Student: What is the target, and where does the binder sit on it?

Tutor: It is very short patch repair endonuclease, a DNA repair enzyme from Gammaproteobacteria. The site combines a helical stretch with nearby loops, and carries aromatic and basic side chains. The structures, and every gain, loss or tie described here, are computational estimates rather than measurements.

Student: The target sequence is: MTDVHNTATRSRNMAAIKGKDSKPEMIVRRSLHKAGFRYRLHAAELPGKPDLVFPKYKAVIFIQGCFWHQHQCSMFHWPKSRTEWWVKKISANRSYDEAVQDKLRELGWRVLLVWECALKGKARYSSEQWLDLVTLWLREGNSFNELPPS

The starting design, a 73-residue minibinder, is: MKDEKLKKLFSKLMEVSDKYNELQEKIFYRVIESGDEDDIPEEDFKELIKASDKFDKVLEEYKKEKKKRREEQ

The predicted pose of the binder on its target:
């Protein structure tokens, strides 16, 4: 007898992730476009291929997954198997992130990290909150920031 | 000469990271489908390890060259 409970749980989880939530990147792009910001998508010529590029503001936005980039938030958990391997690899991911951020800033770009948890989950910003924070940073922000703030 | 070496290393780093990122995204999607973040198929994990090792080597070379250039100022 197949375990219907496990199958139904997995199906419901997938539907909840894919069906109810728009992709965070699409929400970000649509909101900024409606607010009148012009941007380029996935500029392959820039270090790290930022998700959004704003030439007018000399700024880039990365939408970061909290697991792979070790964001210190409730969405991050160390895997219970192969833990030592994961610690090493996620640390290397952070080192690469820093190298990319440093290179972009050397080229004169301002960098904003928008963490997955700012856009999804219980601690997420509303669309209005998110848009206000990002537009303020685009116009007046420093060379590096992140949402949520550290 | 040293500027050119650092530029070539960074370009190589970006290249190997593309393959590594593809595998990370593929594996993350499978974990979401299974409902278990630690349930990674062994074959996919072996492929991830290979890409990760290549990425690690280039990253360490880049970090060494960047540190050496800073110290030579």
């Amino acid at each position: 007898m197949t375990d219907v409970h496990n199958t139904a749980t997995r199906s419901r989880n997938m539907a909840a992730i894919k069906g109810k939530d728009s992709k965070p990147e699409m929400i970000v792009r649509r909101s900024l476009h409606k607010a009148g910001f012009r941007y380029r998508l996935h500029a392959a010529e820039l270090p790290g291929k930022p998700d959004l590029v704003f030439p007018k503001y000399k700024a880039v936005i990365f939408i970061q997954g909290c697991f792979w980039h070790q964001h210190q938030c409730s969405m991050f958990h160390w895997p219970k198997s192969r833990t030592e391997w994961w610690v090493k690899k996620i640390s290397a991911n952070r080192s690469y992130d820093e190298a990319v951020q440093d290179k972009l800033r050397e080229l004169g770009w301002r960098v904003l990290l928008v963490w997955e948890c700012a856009l999804k989950g219980k601690a997420r910003y509303s669309s209005e909150q998110w848009l206000d924070l990002v537009t303020l940073w685009l116009r007046e922000g420093n060379s590096f920031n992140e949402l949520p703030p550290s | 000469m040293k500027d050119e070496k650092l530029k070539k290393l960074f370009s190589k780093l970006m290249e190997v990271s593309d393959k590594y990122n593809e595998l990370q995204e593929k594996i993350f999607y499978r974990v979401i489908e299974s409902g278990d973040e630690d349930d990674i198929p062994e074959e996919d994990f072996k492929e991830l390890i290979k890409a990760s090792d290549k990425f690690d080597k280039v990253l360490e070379e880049y970090k060494k060259e960047k540190k050496k250039r800073r110290e030579e100022q």

Each variant mutates the incumbent, meaning the best binder so far. In binder helix 1, Tyr20 hydrogen-bonds to target Asn93. Would Tyr20Asp disrupt binding?

Tutor: No, it greatly enhances predicted binding, and this variant becomes the incumbent. Asp20 forms a salt bridge with target Lys89, which gives up its bridge to binder Asp56 and now lies against binder Gln24. A carboxylate at position 20 seems well placed to meet that lysine's positive charge.

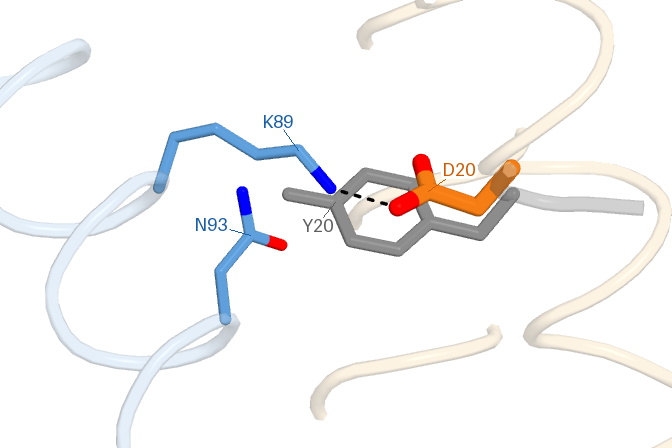
Tyr20Asp, with the old side chain gray, the new one orange, and target Lys89 and Asn93 blue. Here and below, any dashes link polar atoms that lie close in one sampled model; some don't hold up in repeat predictions, and the text doesn't count them.

Student: Binder Asp38, in a loop, grazes target Ser81, while Phe45 in helix 2 rests on target Arg82, Trp85 and Trp86. Assess whether Asp38Glu + Phe45Pro damages binding.

Tutor: It does; predicted binding suffers. Neither new residue holds a steady contact, and the binder shifts. Proline is the likelier cause, since it removes an aromatic ring and can distort a helix, but this pair cannot separate the effects.

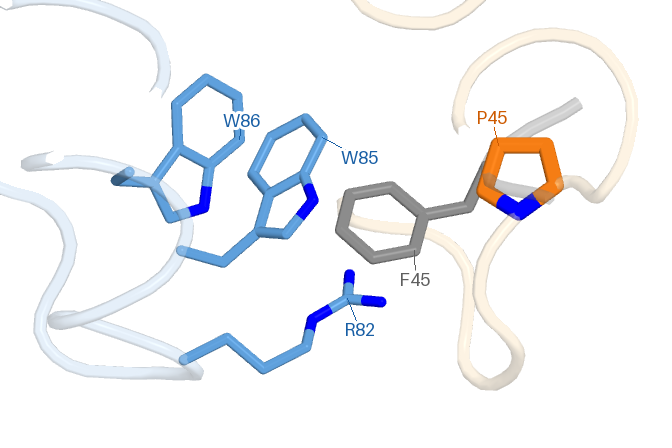
Phe45Pro with target Arg82, Trp85 and Trp86.

Student: Binder Ser17 touches target Tyr96, and Leu48 in helix 2 touches target Trp85. Is Ser17Ala + Leu48Phe worse at binding than the incumbent?

Tutor: No, it is predicted to be better, and both mutations carry forward. The pose shifts, with Ala17 still on Tyr96 and Phe48 reaching target Trp68, Trp85 and Lys89. The larger ring may fill the space between the tryptophans, and alanine favors a helix, so either could contribute.

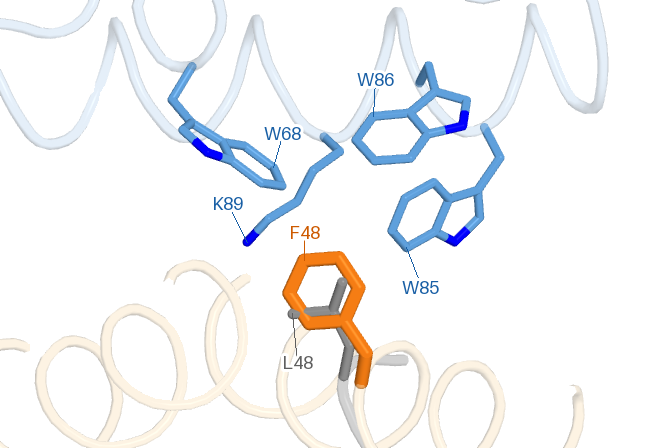
Leu48Phe with target Trp68, Trp85, Trp86 and Lys89.

Student: In binder helix 2, Glu42 currently has no stable partner, and Leu59 lies against target Ala92 and Ser95. Would Glu42Asp + Leu59Val be preferred over the incumbent?

Tutor: No; neither is predicted to bind better, so the incumbent stays. Asp42 finds no partner, and the shorter Val59 keeps only Ala92. In the shifted pose, binder Met14 meets target Tyr96, perhaps helping to offset the loss.

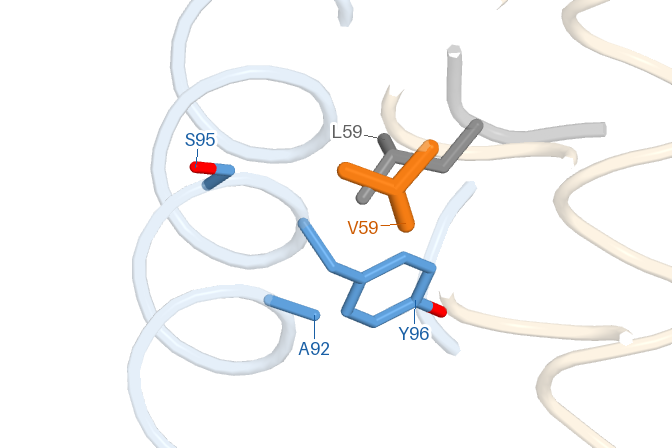
Leu59Val with target Ala92, Ser95 and Tyr96.

Student: Binder Asp38 still just brushes target Ser81. Does Asp38Glu alone compromise binding?

Tutor: No, it matches the incumbent in predicted binding and is not kept. The pose moves, but Glu38 brushes the same serine. That points further toward proline as the cause of the earlier loss.

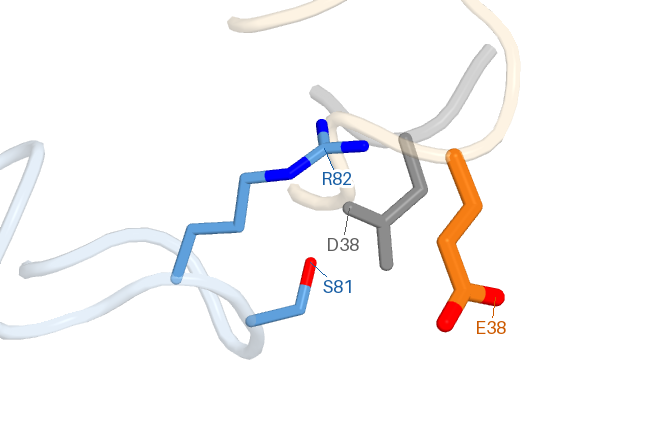
Asp38Glu with target Ser81 and Arg82.

Student: Glu33 in binder helix 1 has no lasting target contact. What is your verdict on Glu33Phe + Asp38Glu: a help, a hindrance, or neither?

Tutor: Neither, really, in the predictions, so the incumbent stands. Neither new side chain settles on the target, although the shifted binder loop makes contacts with target Ser81 and Arg82. An added ring presumably offers little without a surface to cover.

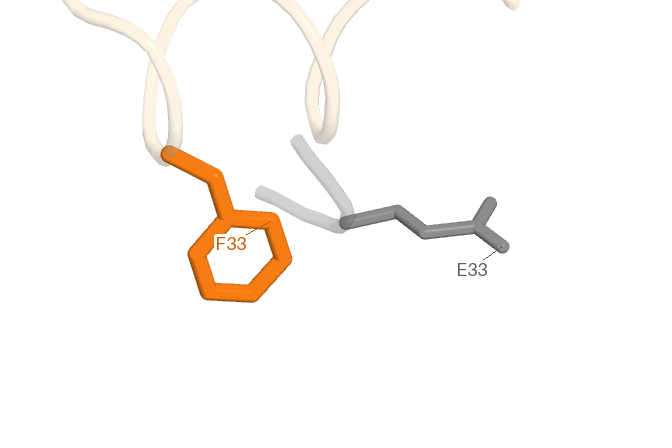
Glu33Phe, with the old binder laid onto the new pose and no target residue near enough to draw.

Student: Phe55 in binder helix 2 sits against target Ala92 and Tyr96, and binder Asp38 skims target Ser81. Would Asp38Leu + Phe55Trp disrupt binding?

Tutor: Yes, predicted binding is severely disrupted. Yet Leu38 reaches target Pro79 and Trp86, and Trp55 adds target Asn93 to the old ring's partners, so the contacts don't readily explain it. The bulky indole may force an unfavorable shift, but either mutation could be responsible.

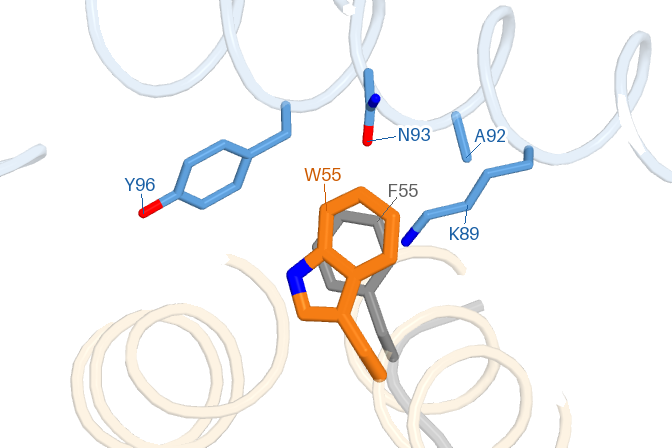
Phe55Trp with target Lys89, Ala92, Asn93 and Tyr96.

Student: Tyr29 in binder helix 1 hydrogen-bonds to target Lys23. Assess whether Tyr29Arg damages binding.

Tutor: It doesn't; modelled binding is stable, and the incumbent remains. Arg29 loses the bond and finds no steady replacement, which suggests that the bond contributes little.

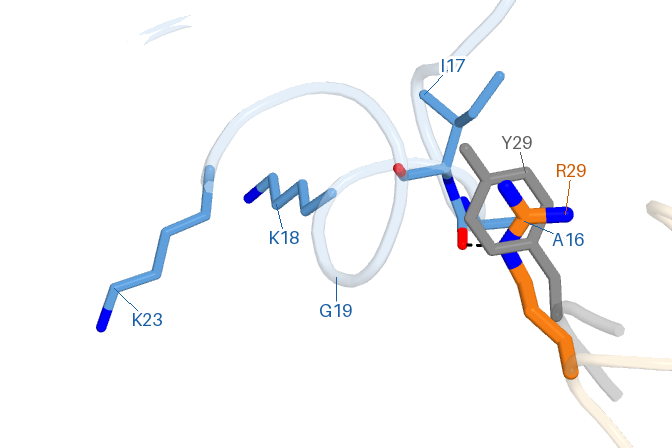
Tyr29Arg with target Ala16, Ile17, Lys18, Gly19 and Lys23.

Student: Lys63 in binder helix 2 lightly touches target Ser95. Is Lys63Pro worse at binding than the incumbent?

Tutor: Yes, it is predicted to be worse. Pro63 has no firm contact, and the pose shifts. With so little contact to lose, the likely cause is the backbone: proline lacks the amide hydrogen that helical hydrogen bonding needs.

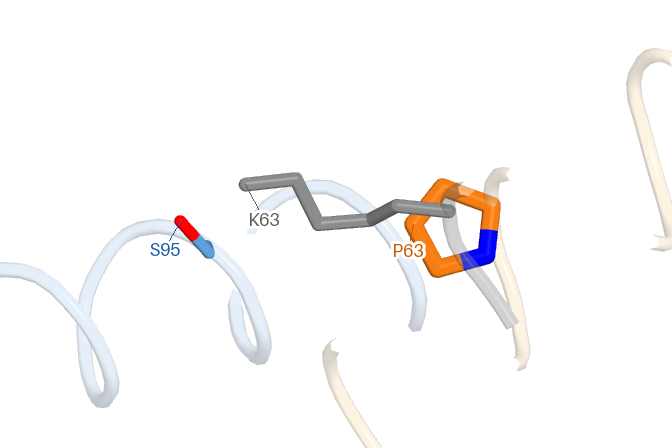
Lys63Pro with target Ser95.

Student: Back to binder Phe55, resting on target Ala92 and Tyr96. Would Phe55Tyr be preferred over the incumbent?

Tutor: No, the incumbent is expected to bind better. Tyr55 keeps that packing and hydrogen-bonds to target Asn93 and the Ala92 backbone, but the binder shifts and its Phe45 leaves target Trp85. Accommodating a larger rigid side chain may cost more than the new bonds repay.

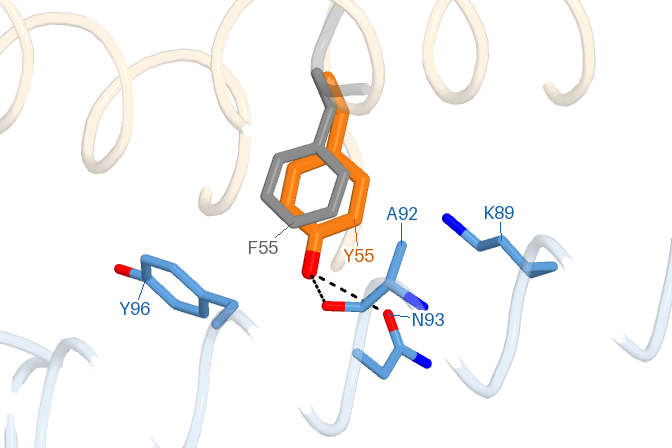
Phe55Tyr with target Lys89, Ala92, Asn93 and Tyr96.

Student: In binder helix 1, Leu13 leans on target Tyr96, while Glu33 remains unengaged. Does Leu13Asp + Glu33Val compromise binding?

Tutor: Yes, it compromises predicted binding badly. Asp13 still lies against Tyr96, and Val33 picks up target Ile17. Burying a carboxylate against an aromatic ring is costly because it must shed water, so I suspect Asp13, though it is not tested alone.

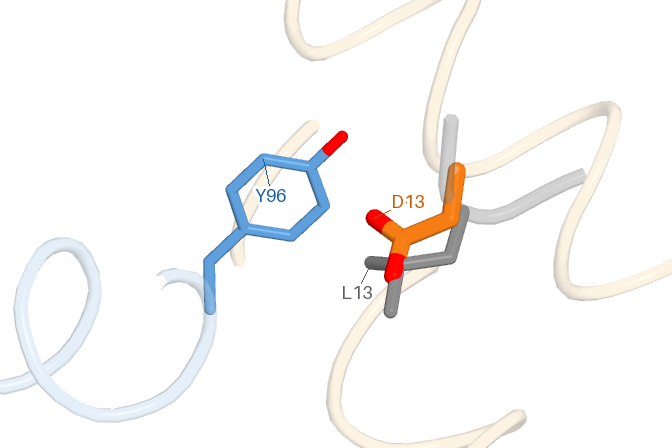
Leu13Asp with target Tyr96.

Student: Binder Gln24 touches target Trp68 and Lys89 and hydrogen-bonds to Asn93; binder Phe45 covers target Arg82, Trp85 and Trp86. Is Gln24Glu + Phe45Tyr a help, a hindrance, or neither?

Tutor: Neither, as computed, and it is not adopted. Glu24 keeps those contacts and adds a salt bridge to Lys89, whereas Tyr45 only grazes Arg82 and Trp86. A gain and a loss may cancel.

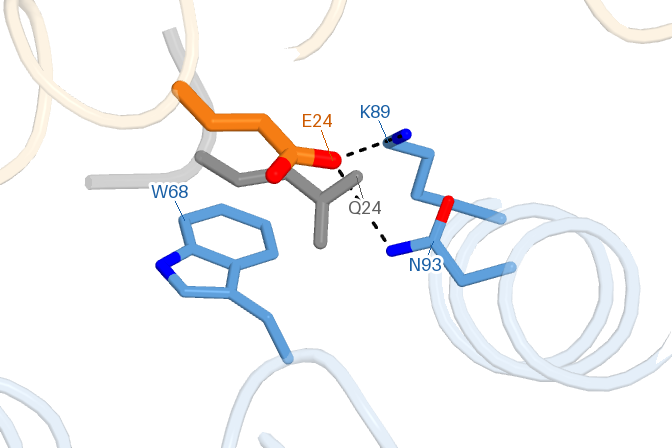
Gln24Glu with target Trp68, Lys89 and Asn93.

Student: In binder helix 2, Ile49 contacts target Trp85, and Phe55 contacts target Ala92 and Tyr96. Would Ile49Ala + Phe55Arg disrupt binding?

Tutor: No, it enhances predicted binding and becomes the incumbent. Ala49 still touches Trp85. Arg55 lies along Tyr96 and hydrogen-bonds to target Asn93, despite the like charge of target Lys89 nearby. Flexible arginine may combine packing and bonding more easily than tyrosine does, although Ala49 could also account for the gain.

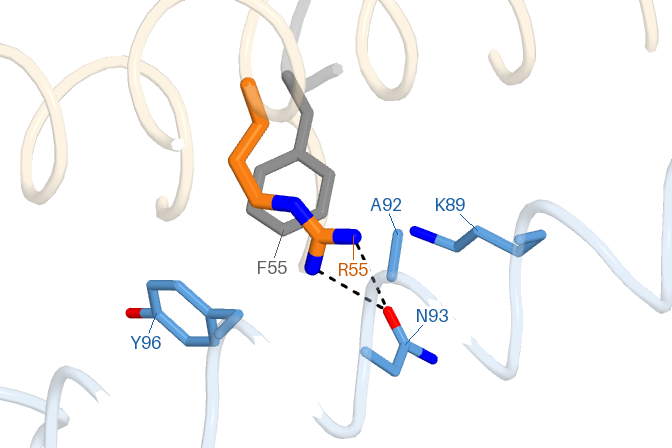
Phe55Arg with target Lys89, Ala92, Asn93 and Tyr96.

Student: In binder helix 1, Glu25 has no steady partner, and Phe28 rests on target Trp68. Assess whether Glu25Asp + Phe28Gln damages binding.

Tutor: It doesn't; predicted binding improves, and both mutations are kept. Asp25 stays unengaged, Gln28 only skims Trp68, and binder Gln24 loses its bond to target Asn93. However, binder Val31 now nestles against target Phe67, Trp68 and Trp86. Removing the ring may let that valine approach, but neither mutation is isolated.

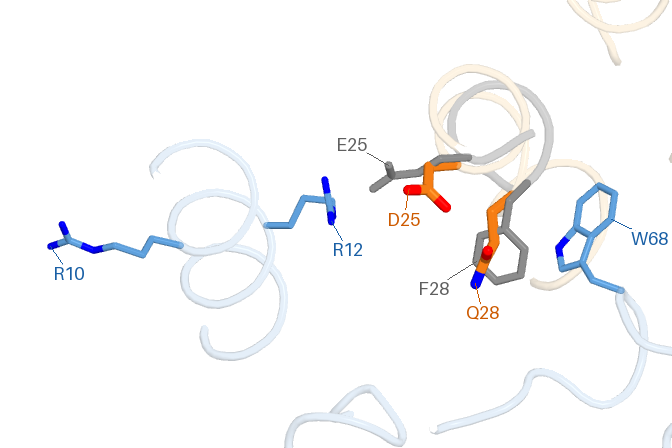
Phe28Gln and Glu25Asp with target Arg10, Arg12 and Trp68.

Student: Binder Phe45 now lies on target Arg82 and Trp85, and binder Ser52 touches and hydrogen-bonds to target Lys89. Is Phe45Glu + Ser52Ile worse at binding than the incumbent?

Tutor: Yes, it is predicted to be far worse. Glu45 stays on Trp85 and bridges to Arg82, but binder Glu42 loses its own bridge there. Ile52 meets target Lys88 and Lys89 without the hydrogen bond, and binder Phe48 leaves target Trp68. Losing the ring, crowding the lysine, or both may be responsible.

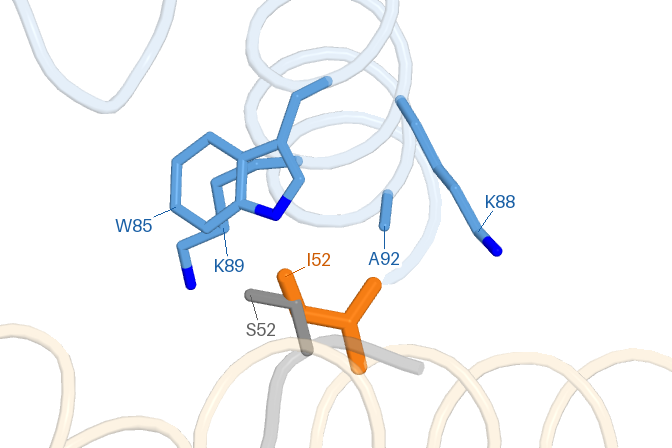
Ser52Ile with target Trp85, Lys88, Lys89 and Ala92.

Student: Asp3, near the binder's N-terminus, makes no lasting contact, while Ile27 in helix 1 touches target Trp68. Would Asp3Glu + Ile27Val be preferred over the incumbent?

Tutor: No; neither is expected to bind better, so nothing changes. Glu3 remains free and Val27 still reaches Trp68, suggesting that isoleucine's extra carbon is dispensable.

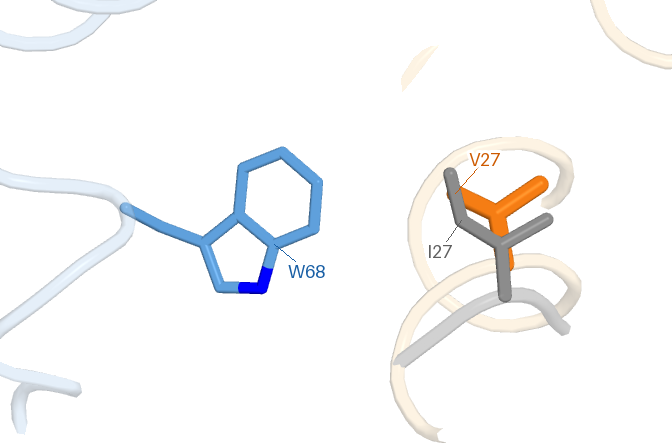
Ile27Val with target Trp68.

Student: Binder Phe48 contacts target Trp68, Trp85 and Lys89, while binder Arg55 engages target Asn93 and Tyr96. Does Phe48Met + Arg55Gln compromise binding?

Tutor: Yes, the computed loss is large. Met48 retains only Trp85, and Gln55 merely brushes target Ala92 and Tyr96, without the Asn93 bond. Binder Val31 also leaves target Trp86. Both substitutions plausibly loosen the interface, though their shares are unknown.

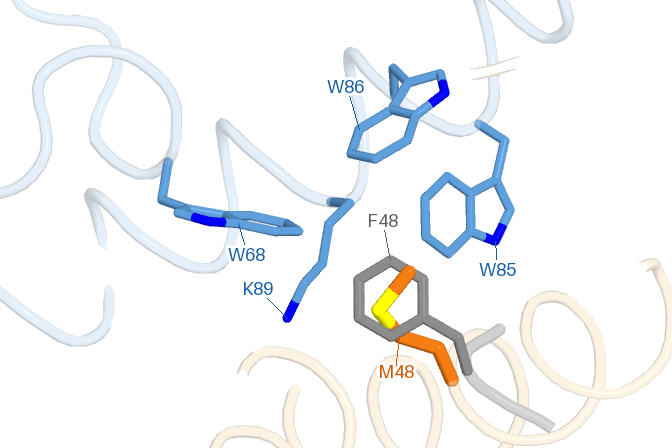
Phe48Met with target Trp68, Trp85, Trp86 and Lys89.

Student: In binder helix 1, Met14 touches target Pro47 and Tyr96, and Ile32 touches target Phe67 and Trp68. Your verdict on Met14Leu + Ile32Glu: help, hindrance, or neither?

Tutor: Neither, really, for predicted binding, so it is set aside. Leu14 keeps only Pro47, Glu32 disengages, and binder Val31 loses its aromatic partners. New contacts, including binder Gln24 bonding to target Asn93 and binder Gln28 settling on Trp68, may compensate.

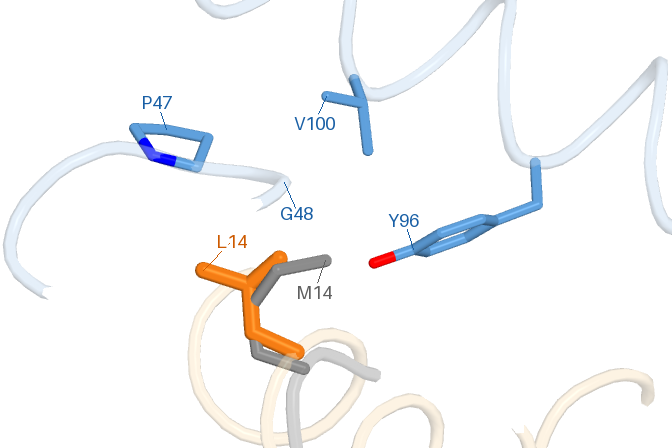
Met14Leu with target Pro47, Gly48, Tyr96 and Val100.

Student: Which design is best overall?

Tutor: The one carrying Ser17Ala + Tyr20Asp + Glu25Asp + Phe28Gln + Leu48Phe + Ile49Ala + Phe55Arg. It is predicted to bind far better than the start, with a confidently modelled interface. Its sequence is: MKDEKLKKLFSKLMEVADKDNELQDKIQYRVIESGDEDDIPEEDFKEFAKASDKRDKVLEEYKKEKKKRREEQ

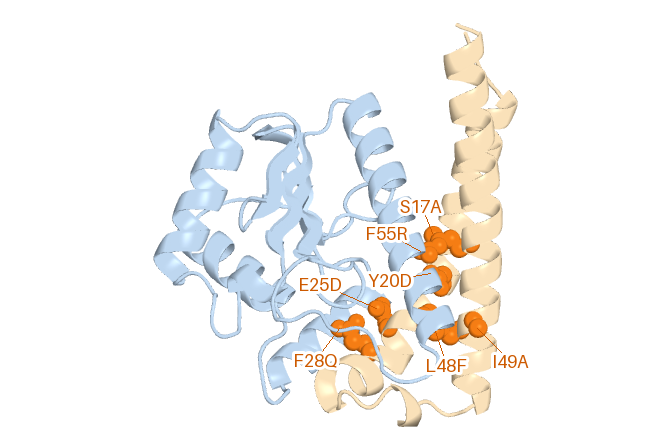
The whole final complex, with the target pale blue, the binder pale orange, and side chains that differ from the start as orange spheres.

Student: So what does this target want from a binder?

Tutor: The predictions favor aspartate at binder position 20, paired with target Lys89; this is the only gain traced to a single mutation. The small, polar binder Ser52 bonds to the same lysine.

They also favor aromatic rings at binder positions 45 and 48, the first on target Arg82 and Trp85, the second spanning target Trp68 and Trp85. Around target Tyr96 they favor nonpolar side chains at binder positions 13, 14 and 17, plus a flexible arginine at 55 that also reaches target Asn93. Alanine suffices at binder position 49, and glutamine at 28 sits well with aliphatic neighbors near target Trp68. Much of this rests on paired mutations, so individual preferences are less certain.

The predictions argue against proline in helix 2 and enlarged rings at 55, and probably against a carboxylate at 13, bulk at 52, or removing the rings at 45 and 48. An extra hydrogen bond or salt bridge does not ensure better predicted binding, especially when existing packing is lost along the way.